# Reading an Interface: What a Minibinder Needs Against an SDR Oxidoreductase

One asparagine stands out on this target. It sits in a strand among mostly greasy neighbours, and it can hydrogen-bond through its side chain as well as its backbone. The target is an SDR family NAD(P)-dependent oxidoreductase from Pseudomonadota, and the sequence shown may be one domain of it. Enzymes of this family use a nicotinamide cofactor.

Target sequence: MSQTMTTSPQHDLPFAGRVAIVTGAASGIGLATVELLHAQGARIVAVGRGDNVKALARDSIVPLVADVAQEASAARAVDTALSEFGQLDILVNNAVSSSTALGRDEP

Starting binder, a minibinder of 81 residues: LSRIDVELDEDGYAIVKTDDPDVSFKPIEEPTELRGYRVFRLEAFDKNGRKGKATLFYDPKRKRYYIFVDLPSSIPIFEVN

This is the structural model for those sequences.
Amino acid sequence: MSQTMTTSPQHDLPFAGRVAIVTGAASGIGLATVELLHAQGARIVAVGRGDNVKALARDSIVPLVADVAQEASAARAVDTALSEFGQLDILVNNAVSSSTALGRDEP
Amino acid sequence: LSRIDVELDEDGYAIVKTDDPDVSFKPIEEPTELRGYRVFRLEAFDKNGRKGKATLFYDPKRKRYYIFVDLPSSIPIFEVN
Repeated sequence: MSQTMTTSPQHDLPFAGRVAIVTGAASGIGLATVELLHAQGARIVAVGRGDNVKALARDSIVPLVADVAQEASAARAVDTALSEFGQLDILVNNAVSSSTALGRDEP
Repeated sequence: LSRIDVELDEDGYAIVKTDDPDVSFKPIEEPTELRGYRVFRLEAFDKNGRKGKATLFYDPKRKRYYIFVDLPSSIPIFEVN
């Protein structure tokens, strides 16, 4: 039996028509989140601190190399979602501002 | 997905409430402006009481708030309102 109407158009999926920023998007949970949301119809600004986030570029995924712990970079991420996709609906706050999130030296 | 609700107090600080039971916020500085957004700075707290930071942007053109949250053990996901 062939599928004579194979359709997963963006508007039939759970996140069709939605735009998300995902921070920490280049690896781990952030990357899995980008892949899940994109598979569910979302358009995504995928934000990571390193150039490796650029490998995520495809239709409806715009990579952005930025550290959103910096306010100007967070504003750029919002600007990108608005300029590329016209809206912003979801913010996935996966990035940690540093690998030393506790901010202390331990003995 | 969670949402935020933002009210300004009489001194202009942002009081941010959320239906995410794992995160809460307190304002920490007077608002500033950056790239056309009004910027509110907040402390964020996870369900274990650990502190992080949050930056809340108000977009006056769209009249919407966007919140970035940096917490050590949480991944808050917010629907924009």

The asparagine is target Asn93. The starting binder meets it with backbone hydrogen bonds from Val69 and Pro76. Around it lie target strand residues such as Ile90 and Leu91, a helix running from Glu71 to Leu82 with several alanines and two acids, and a loop at Leu88 and Asp89.

Structures here are modelled, and whether each change helps or hurts binding is a computed prediction that no experiment has checked.

Each variant below is compared with the working design, the best binder so far. Try to answer each question before reading on.

## 1. L1M + F68N

Q: Leu1 lies in the binder's first loop and Phe68 in its strand 7. What happens when they become methionine and asparagine?

A: The variant is predicted to bind much worse, so the working design stays as it is. Phe68 is buried against target Thr23, Val68, Ala74, Val78 and Leu91, while Leu1 touches target Ile90. The variant's own placement is unreliable, so its new contacts are unknown. A likely reason is that polar asparagine suits this greasy pocket poorly, though the pair does not separate the two mutations.

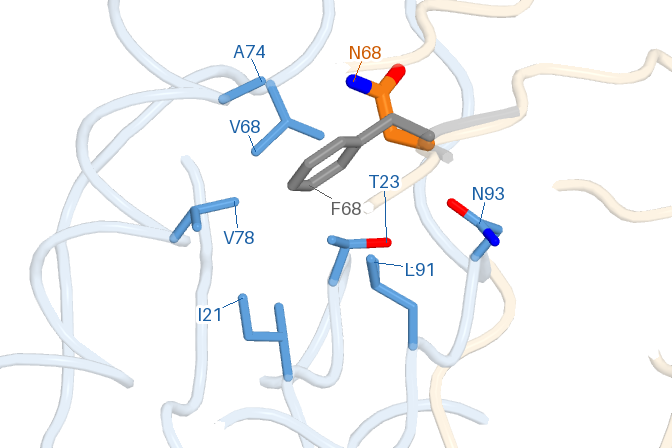
Close-up of F68N laid onto the earlier design's pose, with the old side chain gray, the new one orange and target residues such as Val78, Leu91 and Asn93 blue. Only one of the repeated predictions is pictured each time, with dashes for its possible hydrogen bonds; the description keeps to bonds found in a majority of the models.

## 2. E79N

Q: Glu79 sits in the binder's strand 8. How does asparagine do in its place?

A: This variant is a poorer predicted binder, and the mutation is not kept. Glu79 forms a salt bridge with target Arg18. Asn79 has only slight contact with target Asp89 and Ile90. Asparagine carries no charge, so losing the attraction to Arg18 probably accounts for the drop.

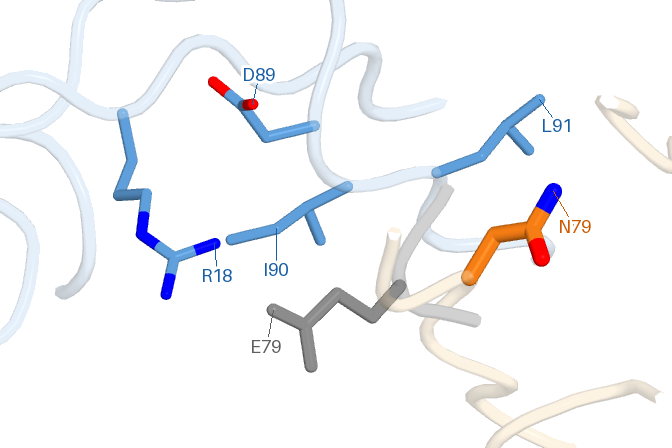
Close-up of E79N with target Arg18, Asp89, Ile90 and Leu91.

## 3. R35N + D59A + Y66L

Q: Three binder residues change together: Arg35 in a loop, Asp59 in strand 6 and Tyr66 in strand 7. Is the variant stronger or weaker?

A: Far less likely to bind, by the model; the working design is unchanged. Arg35 pairs with target Asp79 and touches Ala75, Tyr66 lies against target Val78 and Leu88, and Asp59 only grazes Leu82. The variant has no trustworthy pose to compare. Leucine lacks tyrosine's aromatic ring, which may matter at position 66, but the three effects cannot be told apart.

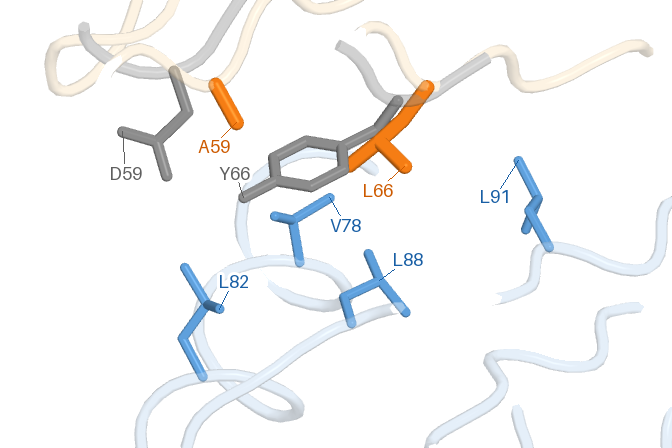
Close-up of Y66L and D59A with target Val78, Leu82, Leu88 and Leu91.

## 4. R41N + F68H

Q: Arg41, in the binder's strand 5, becomes asparagine, and Phe68 becomes histidine. Does the ring at position 68 suffice?

A: By the score, the variant is greatly inferior, and neither mutation is carried forward. Arg41 makes a salt bridge with target Glu71, which asparagine, being uncharged, cannot replace. Phe68 fills the pocket described in the first variant, and histidine is more polar. Either change could plausibly hurt. The model does not place the variant with confidence, so the share of each stays open.

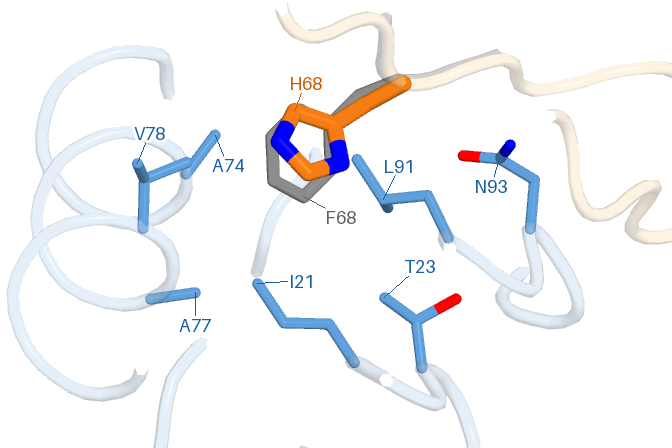
Close-up of F68H laid onto the earlier design's pose, with target Ile21, Thr23, Ala74, Ala77, Val78, Leu91 and Asn93.

## 5. F68K + I75V

Q: Now Phe68 becomes lysine, while Ile75 in the binder's strand 8 becomes valine. What is the result?

A: Affinity is expected to fall sharply, and the working design stands. Ile75 touches target Ile29 and Asn94, and valine is a modest trim of the same greasy type. Lysine is the more drastic swap, bringing a positive charge to a mostly nonpolar pocket. That is the likelier source of trouble, but it is an inference: the mutations come together and the new pose is uncertain.

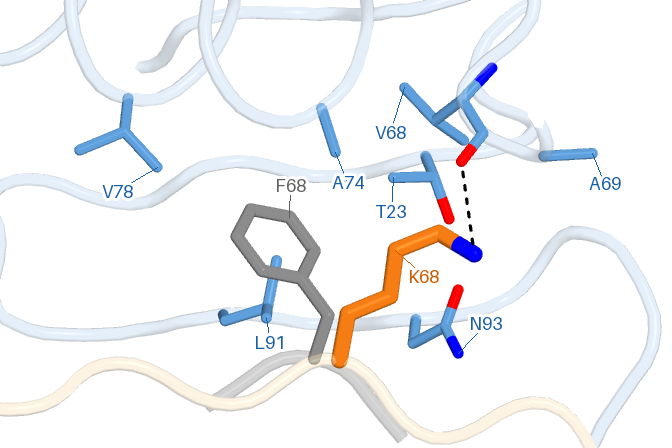
Close-up of F68K with target Val68, Ala74, Val78, Leu91 and others nearby.

## 6. R35D + E79F

Q: Arg35 becomes aspartate and Glu79 becomes phenylalanine, so two charged binder residues change at once. Better or worse?

A: Neither: the variant is predicted to bind about as well as the working design, which is retained. Both salt bridges disappear, Arg35 with target Asp79 and Glu79 with target Arg18. Asp35 has only light contact with target Ala75, whereas Phe79 rests on target Ile90. Elsewhere, the binder's Phe57 gains contact with target Glu71 and Arg41 loses some. Perhaps the new greasy contact at Ile90 offsets the lost charge pairing.

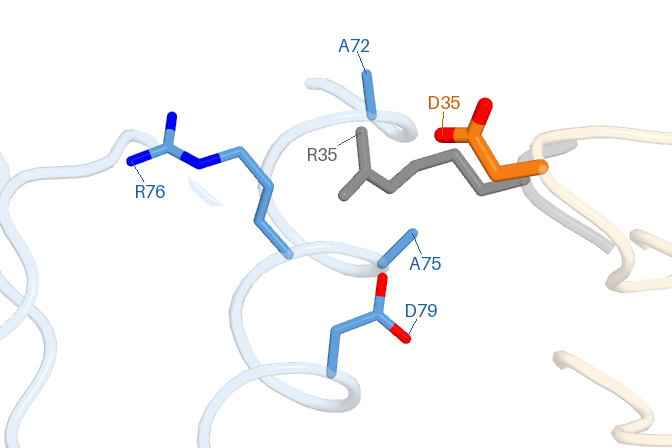
Close-up of R35D with target Ala72, Ala75, Arg76 and Asp79.

## 7. L1K + D59N + V80K

Q: Leu1 and Val80, both in binder loops, become lysine, and Asp59 becomes asparagine. How does the variant compare?

A: It is predicted to bind much worse and is set aside. Val80 covers target Leu88 and Asp89 and pairs backbone to backbone with Asp89; Leu1 sits on target Ile90. Two greasy side chains thus give way to charged ones beside greasy target residues, a plausible cost. With no dependable pose and three mutations, nothing finer can be said.

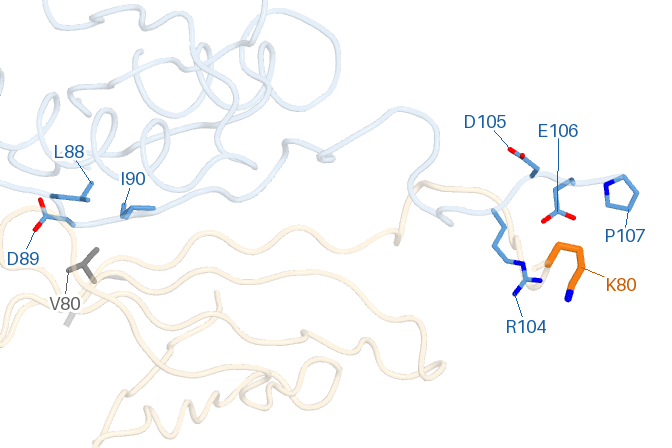
Close-up of V80K laid onto the earlier design's pose, with target Leu88, Asp89, Ile90 and the Arg104 to Pro107 stretch.

## 8. D70H

Q: Asp70 lies in the binder's strand 7. What does histidine do there?

A: Essentially nothing to predicted affinity, so the working design keeps its aspartate. Asp70 hydrogen-bonds to target Ser97, including its backbone, and touches Val96. His70 gives up those hydrogen bonds but reaches across target Val68 and Ala69 while still touching Ser97. The broader contact of the larger side chain may balance the lost hydrogen bonds.

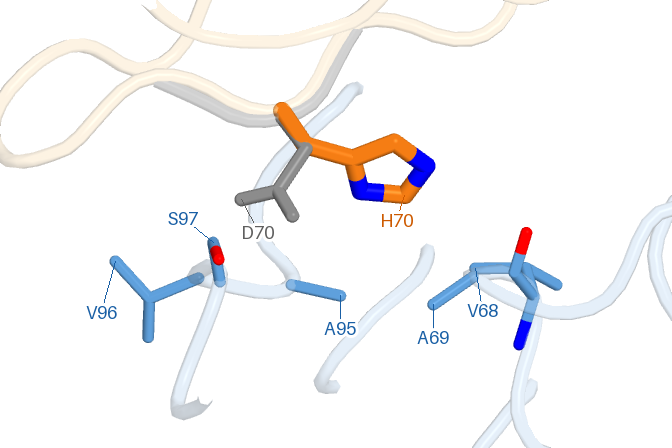
Close-up of D70H with target Val68, Ala69, Ala95, Val96 and Ser97.

## 9. P76F

Q: Pro76, in the binder's strand 8, becomes phenylalanine. Does a bulky ring fit?

A: The variant is a better predicted binder and becomes the working design, so P76F is carried forward. Position 76 keeps the same backbone hydrogen bonds to target Asn93 before and after. Elsewhere, the binder's Phe68 gains contact with target Ile21, and Asp70 loses its hydrogen bond to the backbone of Ser97. These small shifts do not clearly explain the gain.

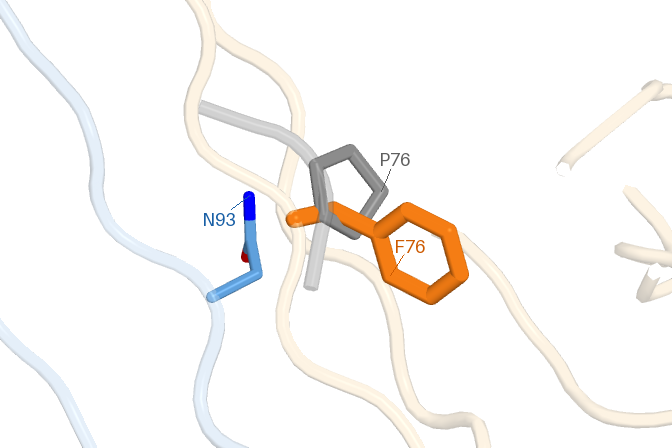
Close-up of P76F with target Asn93.

## 10. F57W

Q: Phe57 sits in the binder's strand 6. Would the larger aromatic tryptophan serve as well?

A: No, by the model: the variant is much less likely to bind, and Phe57 remains. Phe57 lies on target Ala74 and Ala75. Trp57 keeps both contacts and adds Glu71, yet the binder's Leu34 loses target Ala72, and its Phe68 loses Ile21 and Val68. Tryptophan's extra bulk may be disturbing its neighbours, so more contact at one position does not mean a better interface.

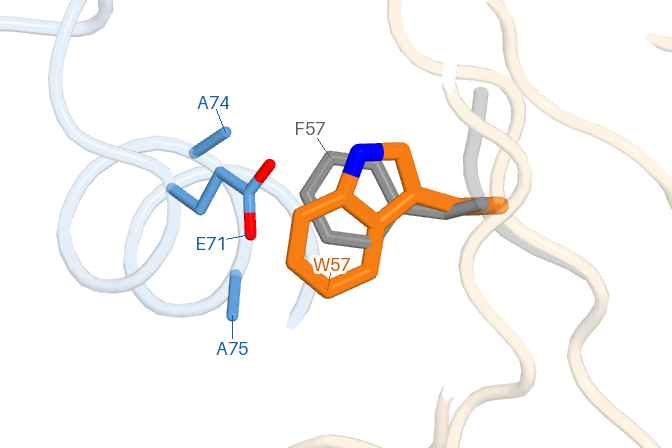
Close-up of F57W with target Glu71, Ala74 and Ala75.

## 11. V39N + F68S + V69N

Q: Val39 in the binder's strand 5, with Phe68 and Val69 in strand 7, become asparagine, serine and asparagine. What follows?

A: A large predicted loss, and none of the mutations is kept. In the working design Phe68 reaches target Ile21, Thr23, Val68, Ala74, Val78 and Leu91. Val69 touches Asn93 and hydrogen-bonds to it through its backbone, while Val39 only brushes Glu71. Small, polar serine would likely leave much of the Phe68 pocket unfilled, though the model offers no firm pose and the mutations are not separated.

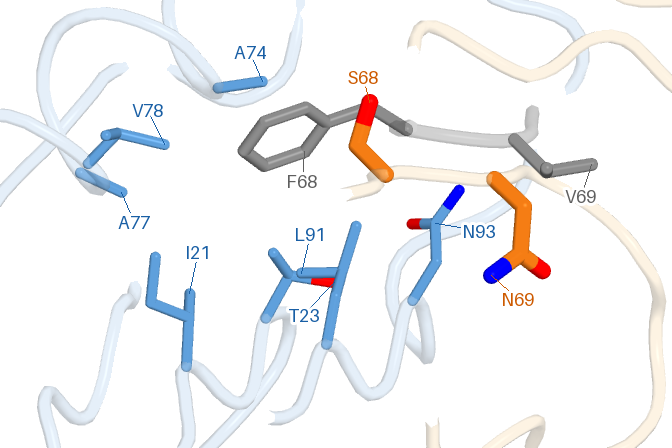
Close-up of F68S and V69N with target Ile21, Thr23, Ala74, Ala77, Val78, Leu91 and Asn93.

## 12. F68L + V69L + S74A

Q: This time Phe68 and Val69 both become leucine, and Ser74 in strand 8 becomes alanine. Is staying greasy enough?

A: The variant is far inferior by the score, and the working design is untouched. Leucine at 68 is nonpolar but smaller than phenylalanine and has no ring, so it may fill the pocket less well. Val69 and its contact with target Asn93 change too, as does Ser74, which lies lightly against Asn93, Asn94 and Ala95. The pose is unreliable and the blame cannot be assigned.

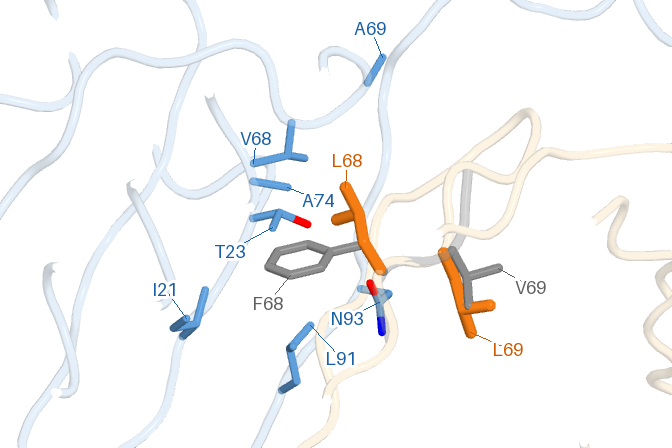
Close-up of F68L and V69L laid onto the earlier design's pose, with target Ile21, Thr23, Val68, Ala69, Ala74, Leu91 and Asn93.

## 13. D70H + I75Q

Q: D70H returns, now with P76F already in place, and Ile75 becomes glutamine. Does the pair change anything?

A: Yes: it is predicted to bind better, and both mutations join the working design. His70 hydrogen-bonds to the backbone of target Val68 and touches Val68 and Ala69, replacing Asp70's hydrogen bond to Ser97. Ile75 rested on target Ile29 and Asn94; Gln75 hydrogen-bonds to Thr33 and Asn94 and also touches Val92. Polar glutamine plausibly suits those polar partners, but the pair does not show which mutation matters.

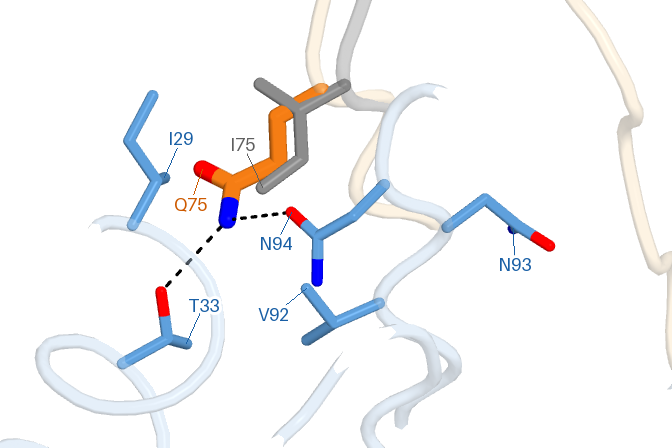
Close-up of I75Q with target Ile29, Thr33, Val92, Asn93 and Asn94.

## 14. K51V + I67Y + L71I

Q: Lys51 in strand 6, Ile67 in strand 7 and Leu71 in a loop become valine, tyrosine and isoleucine. What does the model expect?

A: Much weaker binding, and the working design stays. Residue 51 has no steady target contact either way, and residue 71 stays at the fringe near target Ala95. Position 67 keeps its backbone hydrogen bond to Asn93, but Phe76 loses one of its own, while Phe57 gains Glu71. That loss may contribute, but it seems small beside the size of the drop.

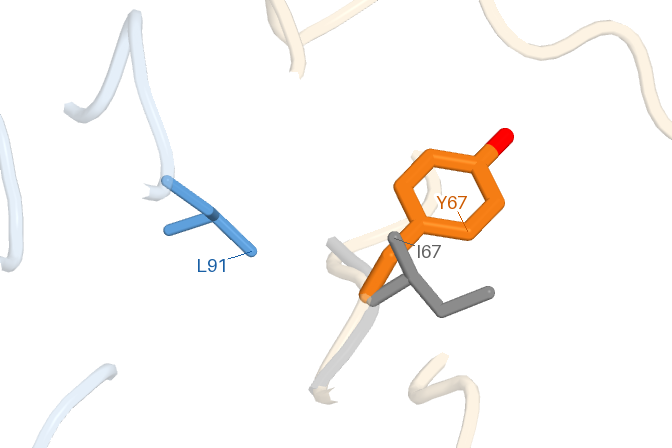
Close-up of I67Y with target Leu91.

## 15. R35A

Q: Arg35 alone becomes alanine. How much does its long, charged side chain matter?

A: Very little, it seems: predicted affinity is about the same, and the working design keeps arginine. The salt bridge to target Asp79 goes, Ala35 makes only light contact with Ala75, and the binder's Phe68 loses Ile21. The charge pairing at this position apparently adds little to the prediction.

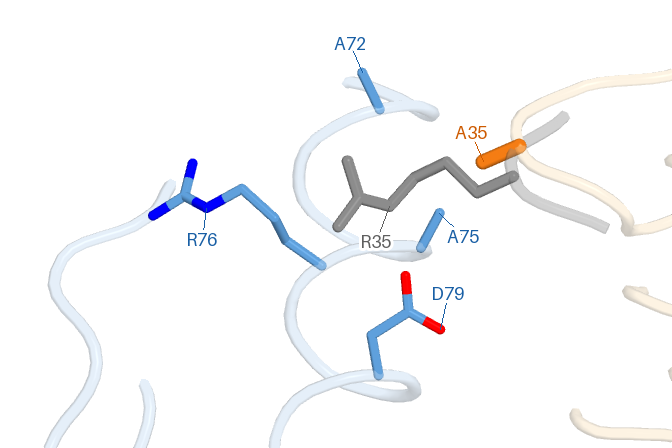
Close-up of R35A with target Ala72, Ala75, Arg76 and Asp79.

## 16. K17R + E30K + V69T

Q: Lys17 in strand 2, Glu30 in a loop and Val69 in strand 7 become arginine, lysine and threonine. Is this variant better?

A: It is superior by the score, and all three mutations enter the working design. Residues 17 and 30 make no steady target contact before or after. Thr69 keeps Val69's backbone hydrogen bond to target Asn93 and its contact there. The contacts therefore do not explain the gain, and no single mutation can claim it.

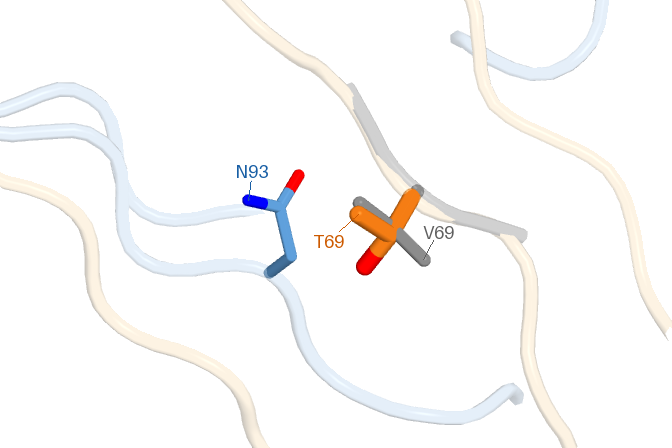
Close-up of V69T with target Asn93.

## 17. V80Y

Q: Val80 alone becomes tyrosine. Does a large aromatic help at this loop?

A: The change is expected to reduce affinity greatly, so valine stays. Tyr80 keeps the backbone pairing with target Asp89 but trades side-chain contact with Leu88 and Asp89 for Ile90 and Leu91. The binder's Arg64 gains a hydrogen bond to the backbone of Leu88, while Tyr66 loses Leu91. The bigger side chain probably crowds its surroundings.

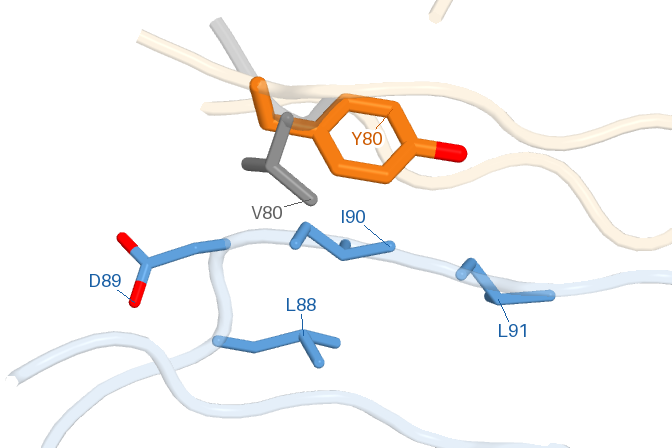
Close-up of V80Y with target Leu88, Asp89, Ile90 and Leu91.

## 18. I67F

Q: Ile67 alone becomes phenylalanine. Is the ring tolerated?

A: The variant is a far poorer predicted binder, and isoleucine remains. Position 67 keeps its backbone hydrogen bond to target Asn93, and the binder even gains contacts, Phe57 with Glu71 and Phe78 with Leu91. The interface contacts thus do not explain the loss.

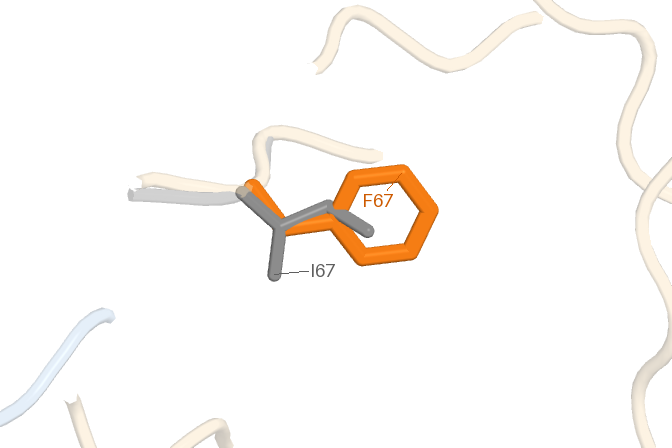
Close-up of I67F, where no target residue is close enough to be drawn.

## 19. T69A + H70A + E79L

Q: Thr69, His70 and Glu79 become alanine, alanine and leucine. What happens to the working design's edge?

A: The variant is predicted to bind much worse, and none of it is kept. Ala69 retains the backbone hydrogen bond to target Asn93 but loses side-chain contact. Ala70 barely reaches Val96 and Ser97, and Leu79 gives up the salt bridge with Arg18. Tyr66 loses Leu91, and Phe76 loses a backbone hydrogen bond to Asn93. Smaller or uncharged side chains likely weaken several contacts together, with no way to rank them.

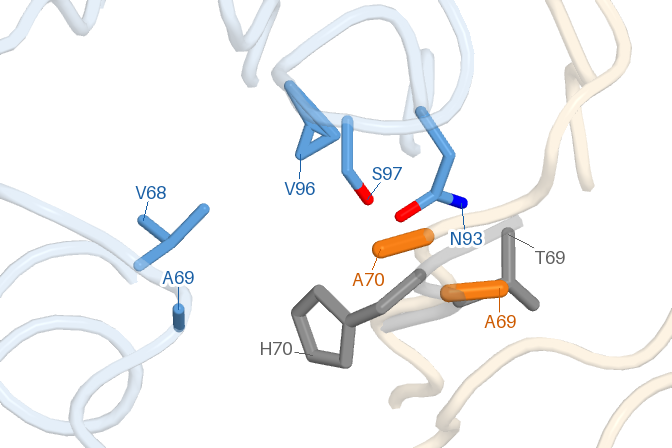
Close-up of H70A and T69A with target Val68, Ala69, Asn93, Val96 and Ser97.

## What this target wants from a binder

The best design overall is the working design after K17R + E30K + V69T, which also carries P76F, D70H and I75Q. It is predicted to bind far better than the starting binder.

Final binder: LSRIDVELDEDGYAIVRTDDPDVSFKPIEKPTELRGYRVFRLEAFDKNGRKGKATLFYDPKRKRYYIFTHLPSSQFIFEVN

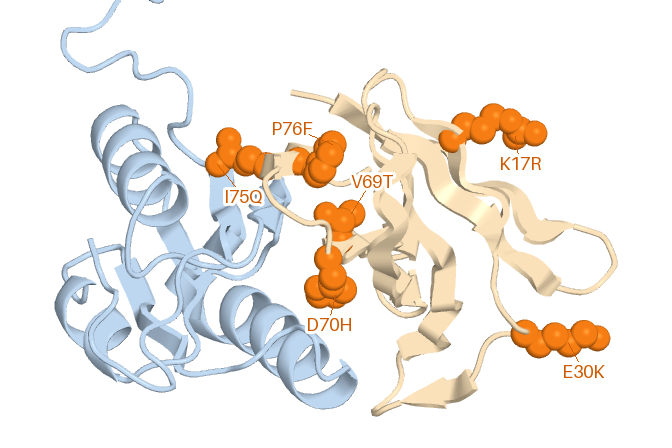
The whole final complex, target pale blue and binder pale orange, with side chains that differ from the start as orange spheres.

The predictions favor a large greasy ring at position 68, set among target Ile21, Thr23, Val68, Ala74, Val78 and Leu91. Asparagine, histidine, lysine, serine and leucine all appear there in much weaker variants, though always beside other mutations. At 57 they favor phenylalanine over tryptophan, at 67 isoleucine over phenylalanine, and at 80 valine over tyrosine; each of those was tested alone. Extra bulk is thus something to avoid at these three places, even when it adds contacts.

Around target Asn93, the predictions favor keeping the binder's backbone hydrogen bonds. Phenylalanine at 76 helps by itself, for reasons the contacts leave unclear. Threonine at 69 and glutamine at 75 arrive in improved combinations, so their own value is likely but unproven. Histidine at 70 is neutral alone in the starting binder and part of a gain later.

Charge needs judging position by position. Glutamate at 79 suits target Arg18, and asparagine there is worse, yet phenylalanine is tolerated alongside R35D. Arginine at 35 seems dispensable, since alanine does as well. Arginine at 41 faces Glu71 sensibly, but its loss was never tested alone, and neither were changes at Leu1 or Tyr66.